Editing a minibinder against an archaeal NadR/Ttd14 AAA domain-containing protein

The target was an archaeal NadR/Ttd14 AAA domain-containing protein.

Target sequence: MHKIPFIGAHGIRKTTYCHEIIFNLKKRGINADYLGEVARDSPFPVNEETTEHSQRWILHTQISRELEFESRNPDVLVCDRGVLDNYAYYVRAFGRNPVLDALVREHSRTYSAIFKIPVTNLDIEDDGFRSTSKSFQKEIDDIVDSLLSEFRIKYISFRNIESTLRHITSEVLGR

Starting binder: MSERERRLREEEREVRERIEELPPEDQEIMREFLELILESEEVYAEGGPDREERGVRLNYRAAKVLARYYRRRR

Here is the predicted structure of the unmutated complex.
């Protein structure tokens, strides 16, 4: 199973792109499955009012759900976030945690590729869940970039669906 | 006691109240999760050359505990 998270701040059309990728992979006969954003299922507050327990629950649930998909063993698991961008929300609220740094660094090695979706100057997408504050979106984006750089995690800047599909099929799947 | 450990303990009352609203079998899983994340902070604060590795192992164990929660909801 190849795990491929699409990461970034909120309000950047990430969920839409994930579904377009899955649709196109399935059209090509690839067994692709979807892991949705786990924060949507949080029993605790998120965004500006979040708590230590909420953010830890989100991070560990991400790992737990990824492990659950191992039993289904799809060719590709398209993840709507990974551990690194979920951790960025923790860092924004509470700062760095040395154990969680190590956890995120170690677990990120299980991803076959990471696509980072940049923030644009366009209006933030309102998904009814995450904050629509442009400054909050910017803070998360900056933290994601900082963590990727500091942890030396290889990633690809998302540009469009076609180039992403080419990378997945040729570089990840070897087709 | 670390600042993160203090924060976890300060939140504990409200978190335990929310857990009590869950089905009993889910309460036990969530309490086990809470104990593991607190233990990971205590282990790190105690120090030693392998504190990071021990903390990571406890956090992976916490994630596996939550996997039991999702299996039972099938």
């Amino acid at each position: 199973m190849h795990k491929i998270p699409f990461i970034g701040a909120h309000g950047i059309r990430k969920t839409t792109y994930c579904h377009e990728i899955i649709f196109n992979l399935k059209k090509r006969g690839i067994n692709a499955d979807y892991l949705g954003e786990v924060a949507r299922d949080s029993p605790f507050p998120v965004n500006e009012e979040t708590t230590e327990h909420s953010q830890r629950w989100i991070l560990h649930t991400q790992i737990s759900r990824e492990l659950e998909f191992e039993s289904r063993n799809p060719d590709v698991l398209v993840c709507d976030r990974g551990v690194l961008d979920n951790y960025a929300y923790y860092v924004r609220a509470f700062g760095r945690n040395p154990v969680l740094d190590a956890l995120v660094r170690e677990h990120s090695r299980t991803y076959s590729a990471i696509f980072k979706i940049p923030v644009t100057n366009l209006d933030i997408e309102d998904d009814g869940f995450r904050s629509t504050s442009k400054s909050f979106q910017k803070e998360i984006d900056d933290i994601v970039d900082s963590l990727l750089s500091e942890f030396r995690i290889k990633y690809i800047s998302f540009r469009n669906i076609e180039s992403t599909l080419r990378h997945i099929t040729s570089e990840v799947l070897g087709r | 006691m670390s600042e993160r450990e203090r924060r976890l303990r300060e939140e504990e009352r409200e978190v335990r109240e929310r857990i009590e609203e869950l089905p009993p079998e889910d309460q036990e899983i969530m309490r086990e999760f809470l104990e593991l994340i607190l233990e990971s902070e205590e282990v790190y604060a105690e120090g030693g050359p392998d504190r990071e590795e021990r903390g990571v192992r406890l956090n992976y164990r916490a994630a596996k505990v939550l996997a039991r929660y999702y299996r039972r909801r099938r």

All structures and binding outcomes here were computed, and none was measured in an experiment.

1. I37V, in the binder's second helix, was predicted to impair binding. The smaller valine still touched target Arg56, but binder Phe33 no longer did, suggesting looser packing around that arginine. The starting design remained the baseline.

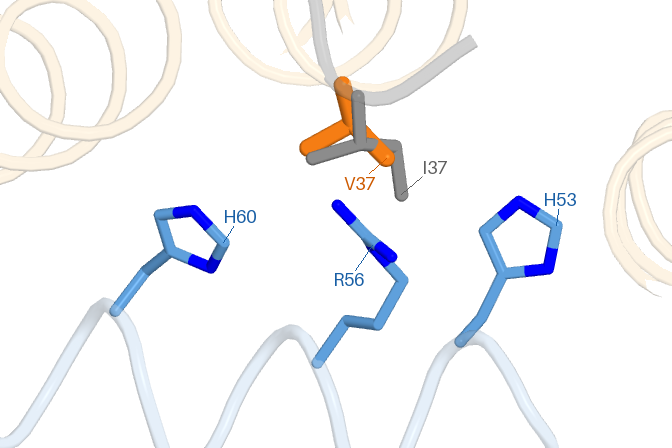
I37V near target His53, Arg56 and His60, with the old side chain gray, the new one orange and target residues blue. Each close-up shows one of several predicted models, with close polar atoms joined by dashes; the text goes by what most predictions agree on, which may be fewer bonds.

2. Y44N, also in helix 2, was predicted to be neutral and was not kept. Tyrosine had rested against target Pro98 and Val99. Asparagine gave up Pro98 but hydrogen-bonded to target Asn97, apparently an even trade.

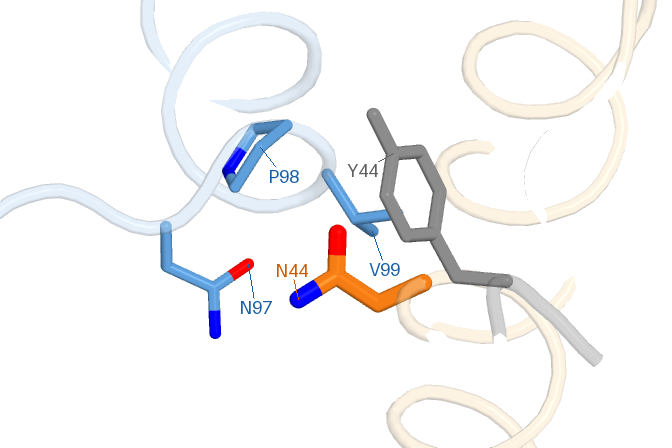
Y44N beside target Asn97, Pro98 and Val99.

3. With R7K in helix 1 and E41D in helix 2, predicted affinity decreased. Lysine lost arginine's salt bridge to target Glu52 and its contact with Phe94. The shorter aspartate still paired with target Arg56 but lost the hydrogen bond to Asn97. Either edit could have been responsible, and both were dropped.

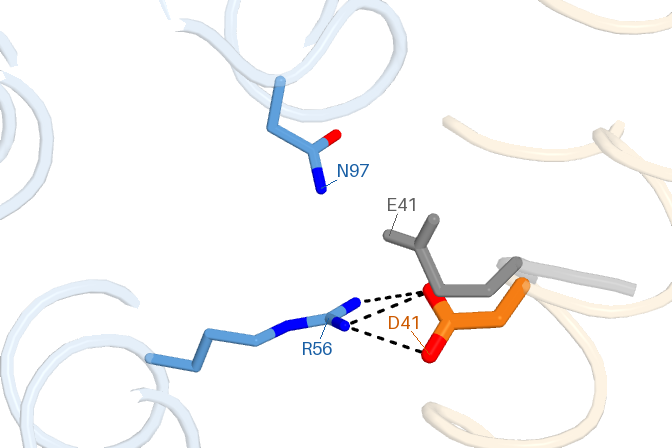
E41D with target Arg56 and Asn97.

4. F33Y, in helix 2, was predicted to improve binding and entered the baseline. The ring left target Arg56 but stayed against Trp57 and His60, and tyrosine added hydrogen bonds to His60 and the Trp57 backbone. Its hydroxyl probably helped by finding polar partners beside an existing aromatic contact.

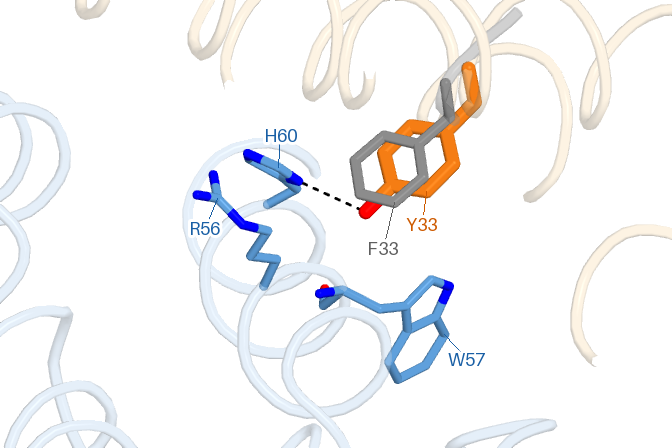
F33Y among target Arg56, Trp57 and His60.

5. G55K, in helix 3, made the modelled interaction much weaker. Glycine had only grazed target Val99, whereas lysine lay against it. Elsewhere, binder Arg4 lost its salt bridge to target Glu52, and binder Glu11 a hydrogen bond to target His53. A long, charged side chain may have crowded this close approach and shifted the binder.

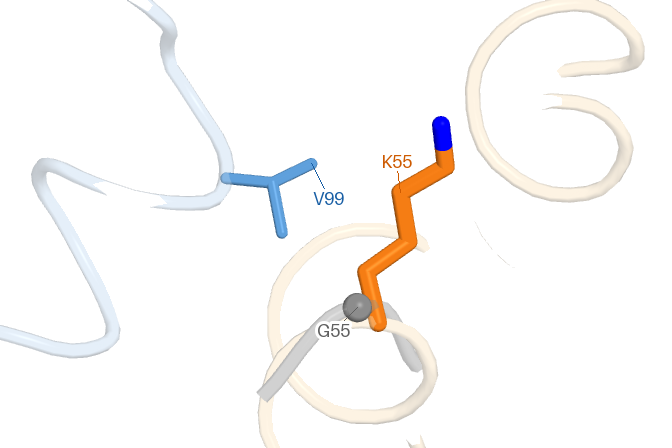
G55K next to target Val99.

6. L66Y, in helix 3, was predicted to be strongly deleterious. Leucine had nestled against target Trp57 and His60. Tyrosine hydrogen-bonded to Trp57 and reached target Pro43 and Thr61, but both it and binder Ala62 lost contact with His60. The larger ring plausibly disturbed a snug fit, outweighing its new contacts.

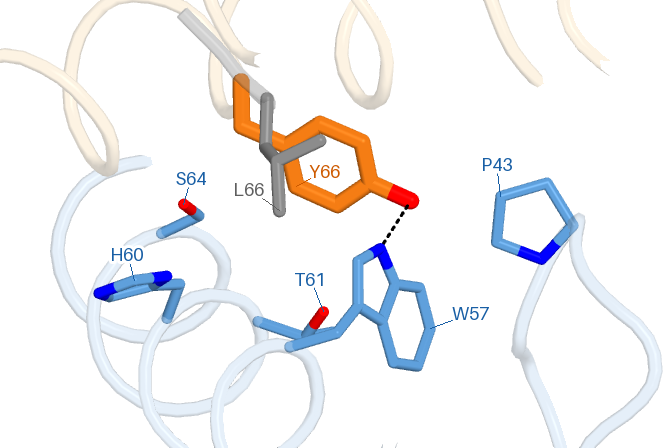
L66Y with target Pro43, Trp57, His60, Thr61 and Ser64.

7. Combining G55F and A67H in helix 3 sharply decreased predicted affinity. Phenylalanine met target Val99, while histidine kept alanine's backbone hydrogen bond to target Ser64 and reached Glu68. Binder Arg4 and Glu11 lost the same bonds as with G55K. That resemblance pointed to bulk at position 55, although this trial could not separate the edits.

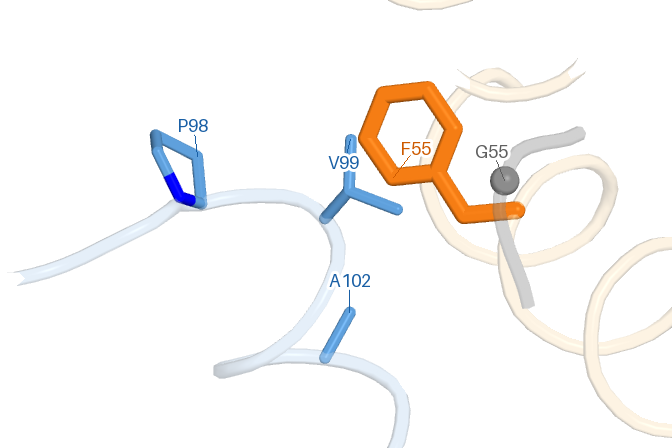
G55F near target Pro98, Val99 and Ala102.

8. N59Q, in helix 3, left predicted affinity about the same. Glutamine preserved the hydrogen bond to target His60 and the contact with Leu103, and added a bond to the target's Val99 backbone. Lost packing against His60 and lost polar contacts in binder helix 1 may have offset that gain. Asparagine stayed.

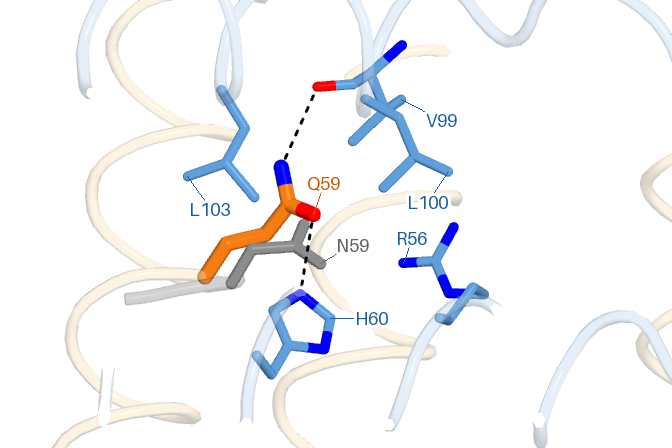
N59Q among target Arg56, His60, Val99, Leu100 and Leu103.

9. The modelled interaction got weaker with E11H, in helix 1. Glutamate had hydrogen-bonded to the backbone of target Glu52 and His53, and to the His53 side chain. Histidine merely touched target Thr51 and His53. A carboxylate suits the exposed backbone amides at the start of a helix, which likely explained the preference.

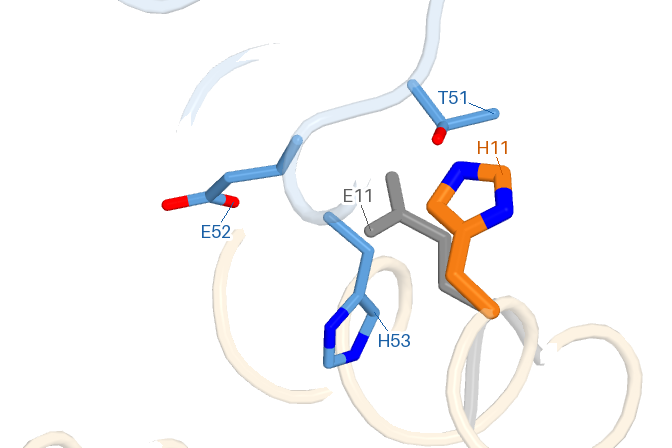
E11H beside target Thr51, Glu52 and His53.

10. Y44H was predicted to be neutral, leaving the baseline unchanged. Histidine touched only target Pro98, whereas tyrosine in this baseline also touched Asn97 and Val99. The tyrosine's broader packing therefore seemed to contribute little.

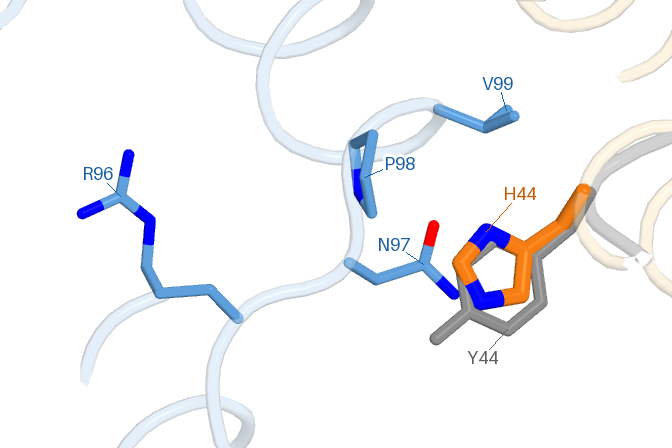
Y44H with target Arg96, Asn97, Pro98 and Val99.

11. Y60L, in helix 3, was predicted to impair binding. Leucine maintained the hydrophobic contacts with target Ile63 and Leu103, but neither touched nor hydrogen-bonded to target His107. Tyrosine's reach and polar tip apparently mattered at the edge of this nonpolar patch.

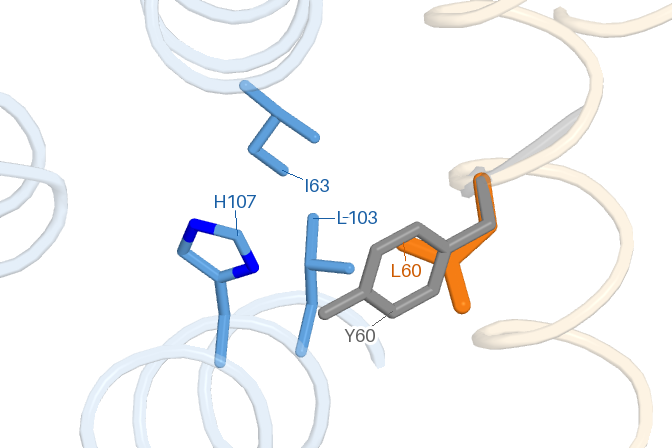
Y60L near target Ile63, Leu103 and His107.

12. N59R caused a large decrease in predicted affinity. Arginine lay against target His60, Val99 and Leu103, but forfeited asparagine's hydrogen bond to His60 and brought positive charge close to target Arg56. Repulsion and the missing bond were likely causes, consistent with the tolerance for uncharged glutamine, which had kept that bond.

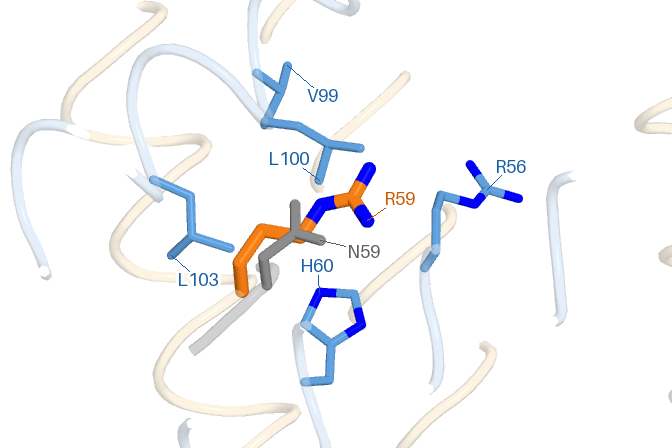
N59R among target Arg56, His60, Val99, Leu100 and Leu103.

13. Y44E was predicted to be beneficial and was carried forward. Glutamate let go of target Pro98, stayed against Asn97 and Val99, hydrogen-bonded to Asn97 and formed a salt bridge with target Arg56. Binder Glu41 also gained a hydrogen bond to target His53. Since asparagine had bonded to Asn97 without benefit, the negative charge was probably the useful addition.

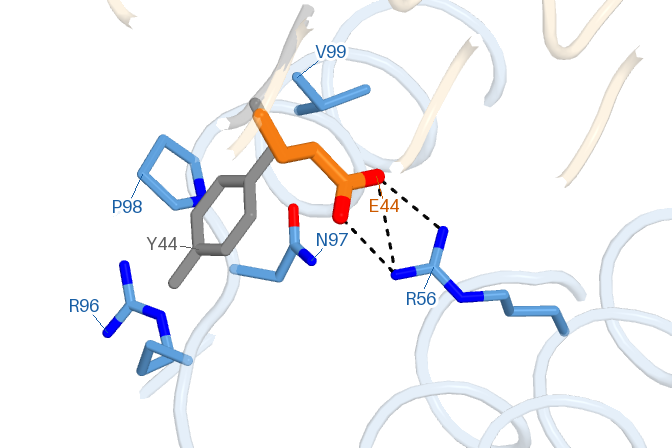
Y44E with target Arg56, Arg96, Asn97, Pro98 and Val99.

14. Together, I37V in helix 2 and Y70F in helix 3 made the modelled interaction stronger, and both joined the baseline. Isoleucine had leaned on target His60, while valine only skimmed His53, Arg56 and His60. Phenylalanine retained contact with target Trp57, Thr61 and Arg65 but lost tyrosine's contact with Asp41, including a hydrogen bond to its backbone. These contacts did not explain the gain. I37V alone had been unfavorable, but on a different baseline, so neither edit could take the credit.

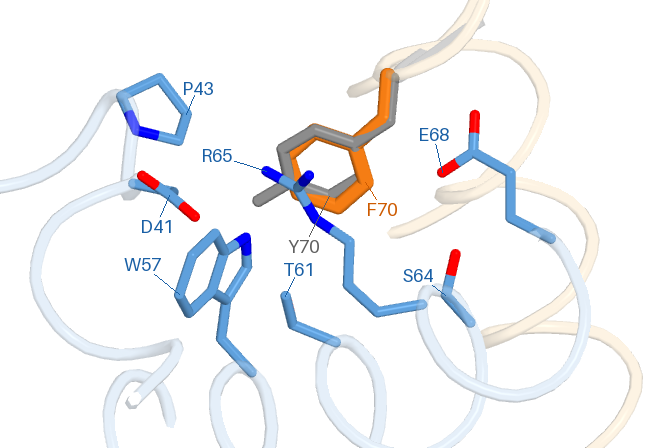
Y70F with nearby target residues, including Asp41, Trp57, Thr61 and Arg65.

15. Predicted affinity hardly moved with R18L, in helix 1, and arginine was retained. Leucine held the contact with target Phe44 and lost the one with Pro45, suggesting that the latter was dispensable.

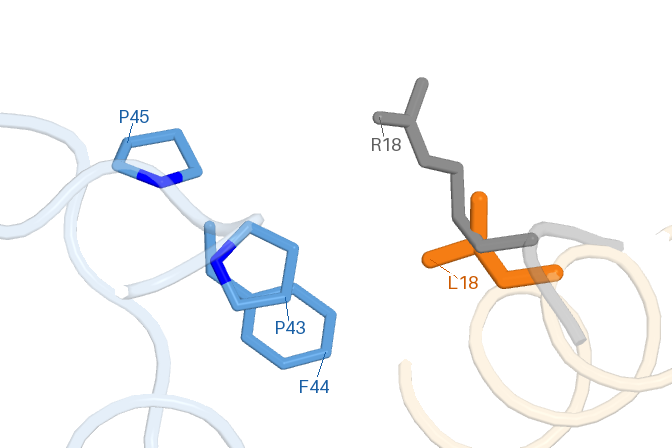
R18L beside target Pro43, Phe44 and Pro45.

16. A67H alone was predicted to be neutral and was not adopted. Its backbone still bonded to target Ser64 and its ring reached Glu68, while binder Ala63 lost its own backbone bond to Ser64. Although the baseline had changed, this tolerance further implicated G55F in trial 7.

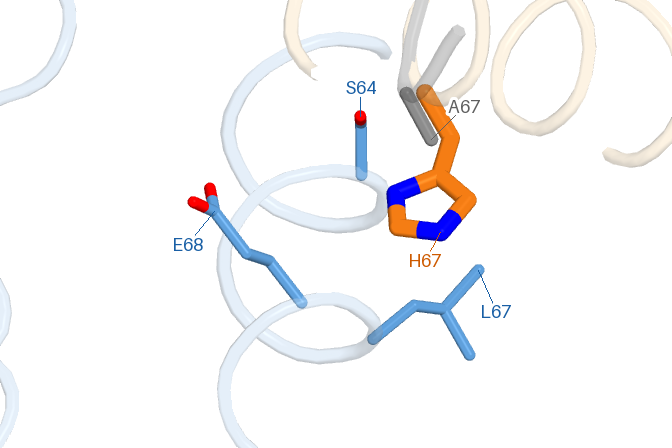
A67H near target Ser64, Leu67 and Glu68.

17. R51M, in helix 3, left the modelled interaction essentially unchanged and was set aside. Both side chains lay against target Pro98 and Val99, so this contact probably relied on nonpolar atoms more than on charge.

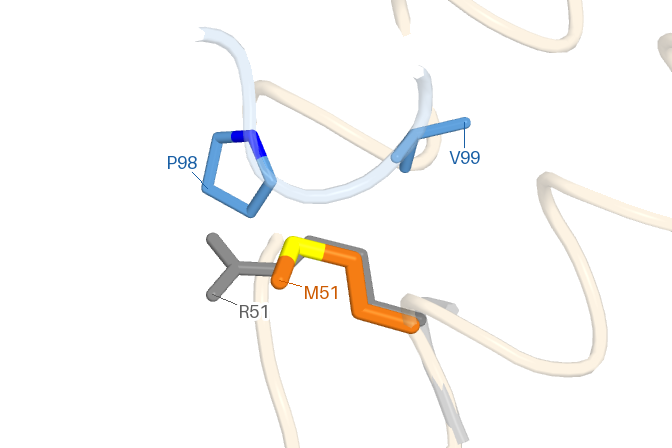
R51M next to target Pro98 and Val99.

18. V56L, in helix 3, had no clear effect on predicted affinity. Leucine stayed against target Leu103 and exchanged Ala102 for Glu106, while binder Leu66 lost contact with target Thr61. The extra length seemed only to relocate the packing, and valine remained.

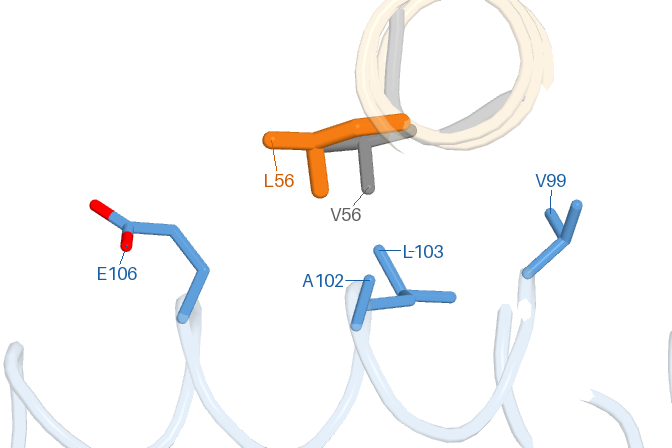
V56L among target Val99, Ala102, Leu103 and Glu106.

The best design came from trial 14 and carried F33Y, I37V, Y44E and Y70F. It was predicted to bind far better than the starting design, with a confidently modelled interface.

Final binder: MSERERRLREEEREVRERIEELPPEDQEIMREYLELVLESEEVEAEGGPDREERGVRLNYRAAKVLARYFRRRR

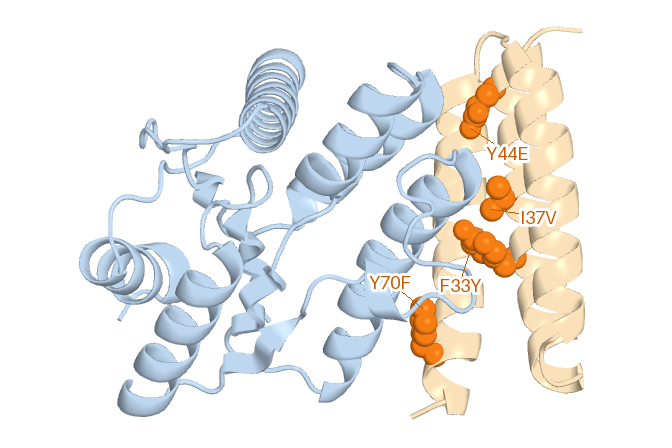
The final complex, with the target pale blue, the binder pale orange and side chains that differ from the start as orange spheres.

Against this target, the predictions favored acidic side chains at binder positions 41 and 44, paired with target Arg56, and glutamate at 11, bonded to the backbone of target Glu52 and His53. Around target Trp57 and His60, they favored tyrosine at binder position 33, an uncharged amide at 59 and leucine at 66. Binder Tyr60 linked the target's Ile63 and Leu103 patch to its His107. Binder Val37 and Phe70 were supported only as a pair, as was keeping Arg7 with Glu41. Positions 18, 51, 56 and 67 tolerated the replacements tried.

The predictions argued against a large side chain in place of binder Gly55, tyrosine at 66, arginine at 59 near target Arg56, and edits that removed the hydrogen bonds of binder Glu11 or Tyr60.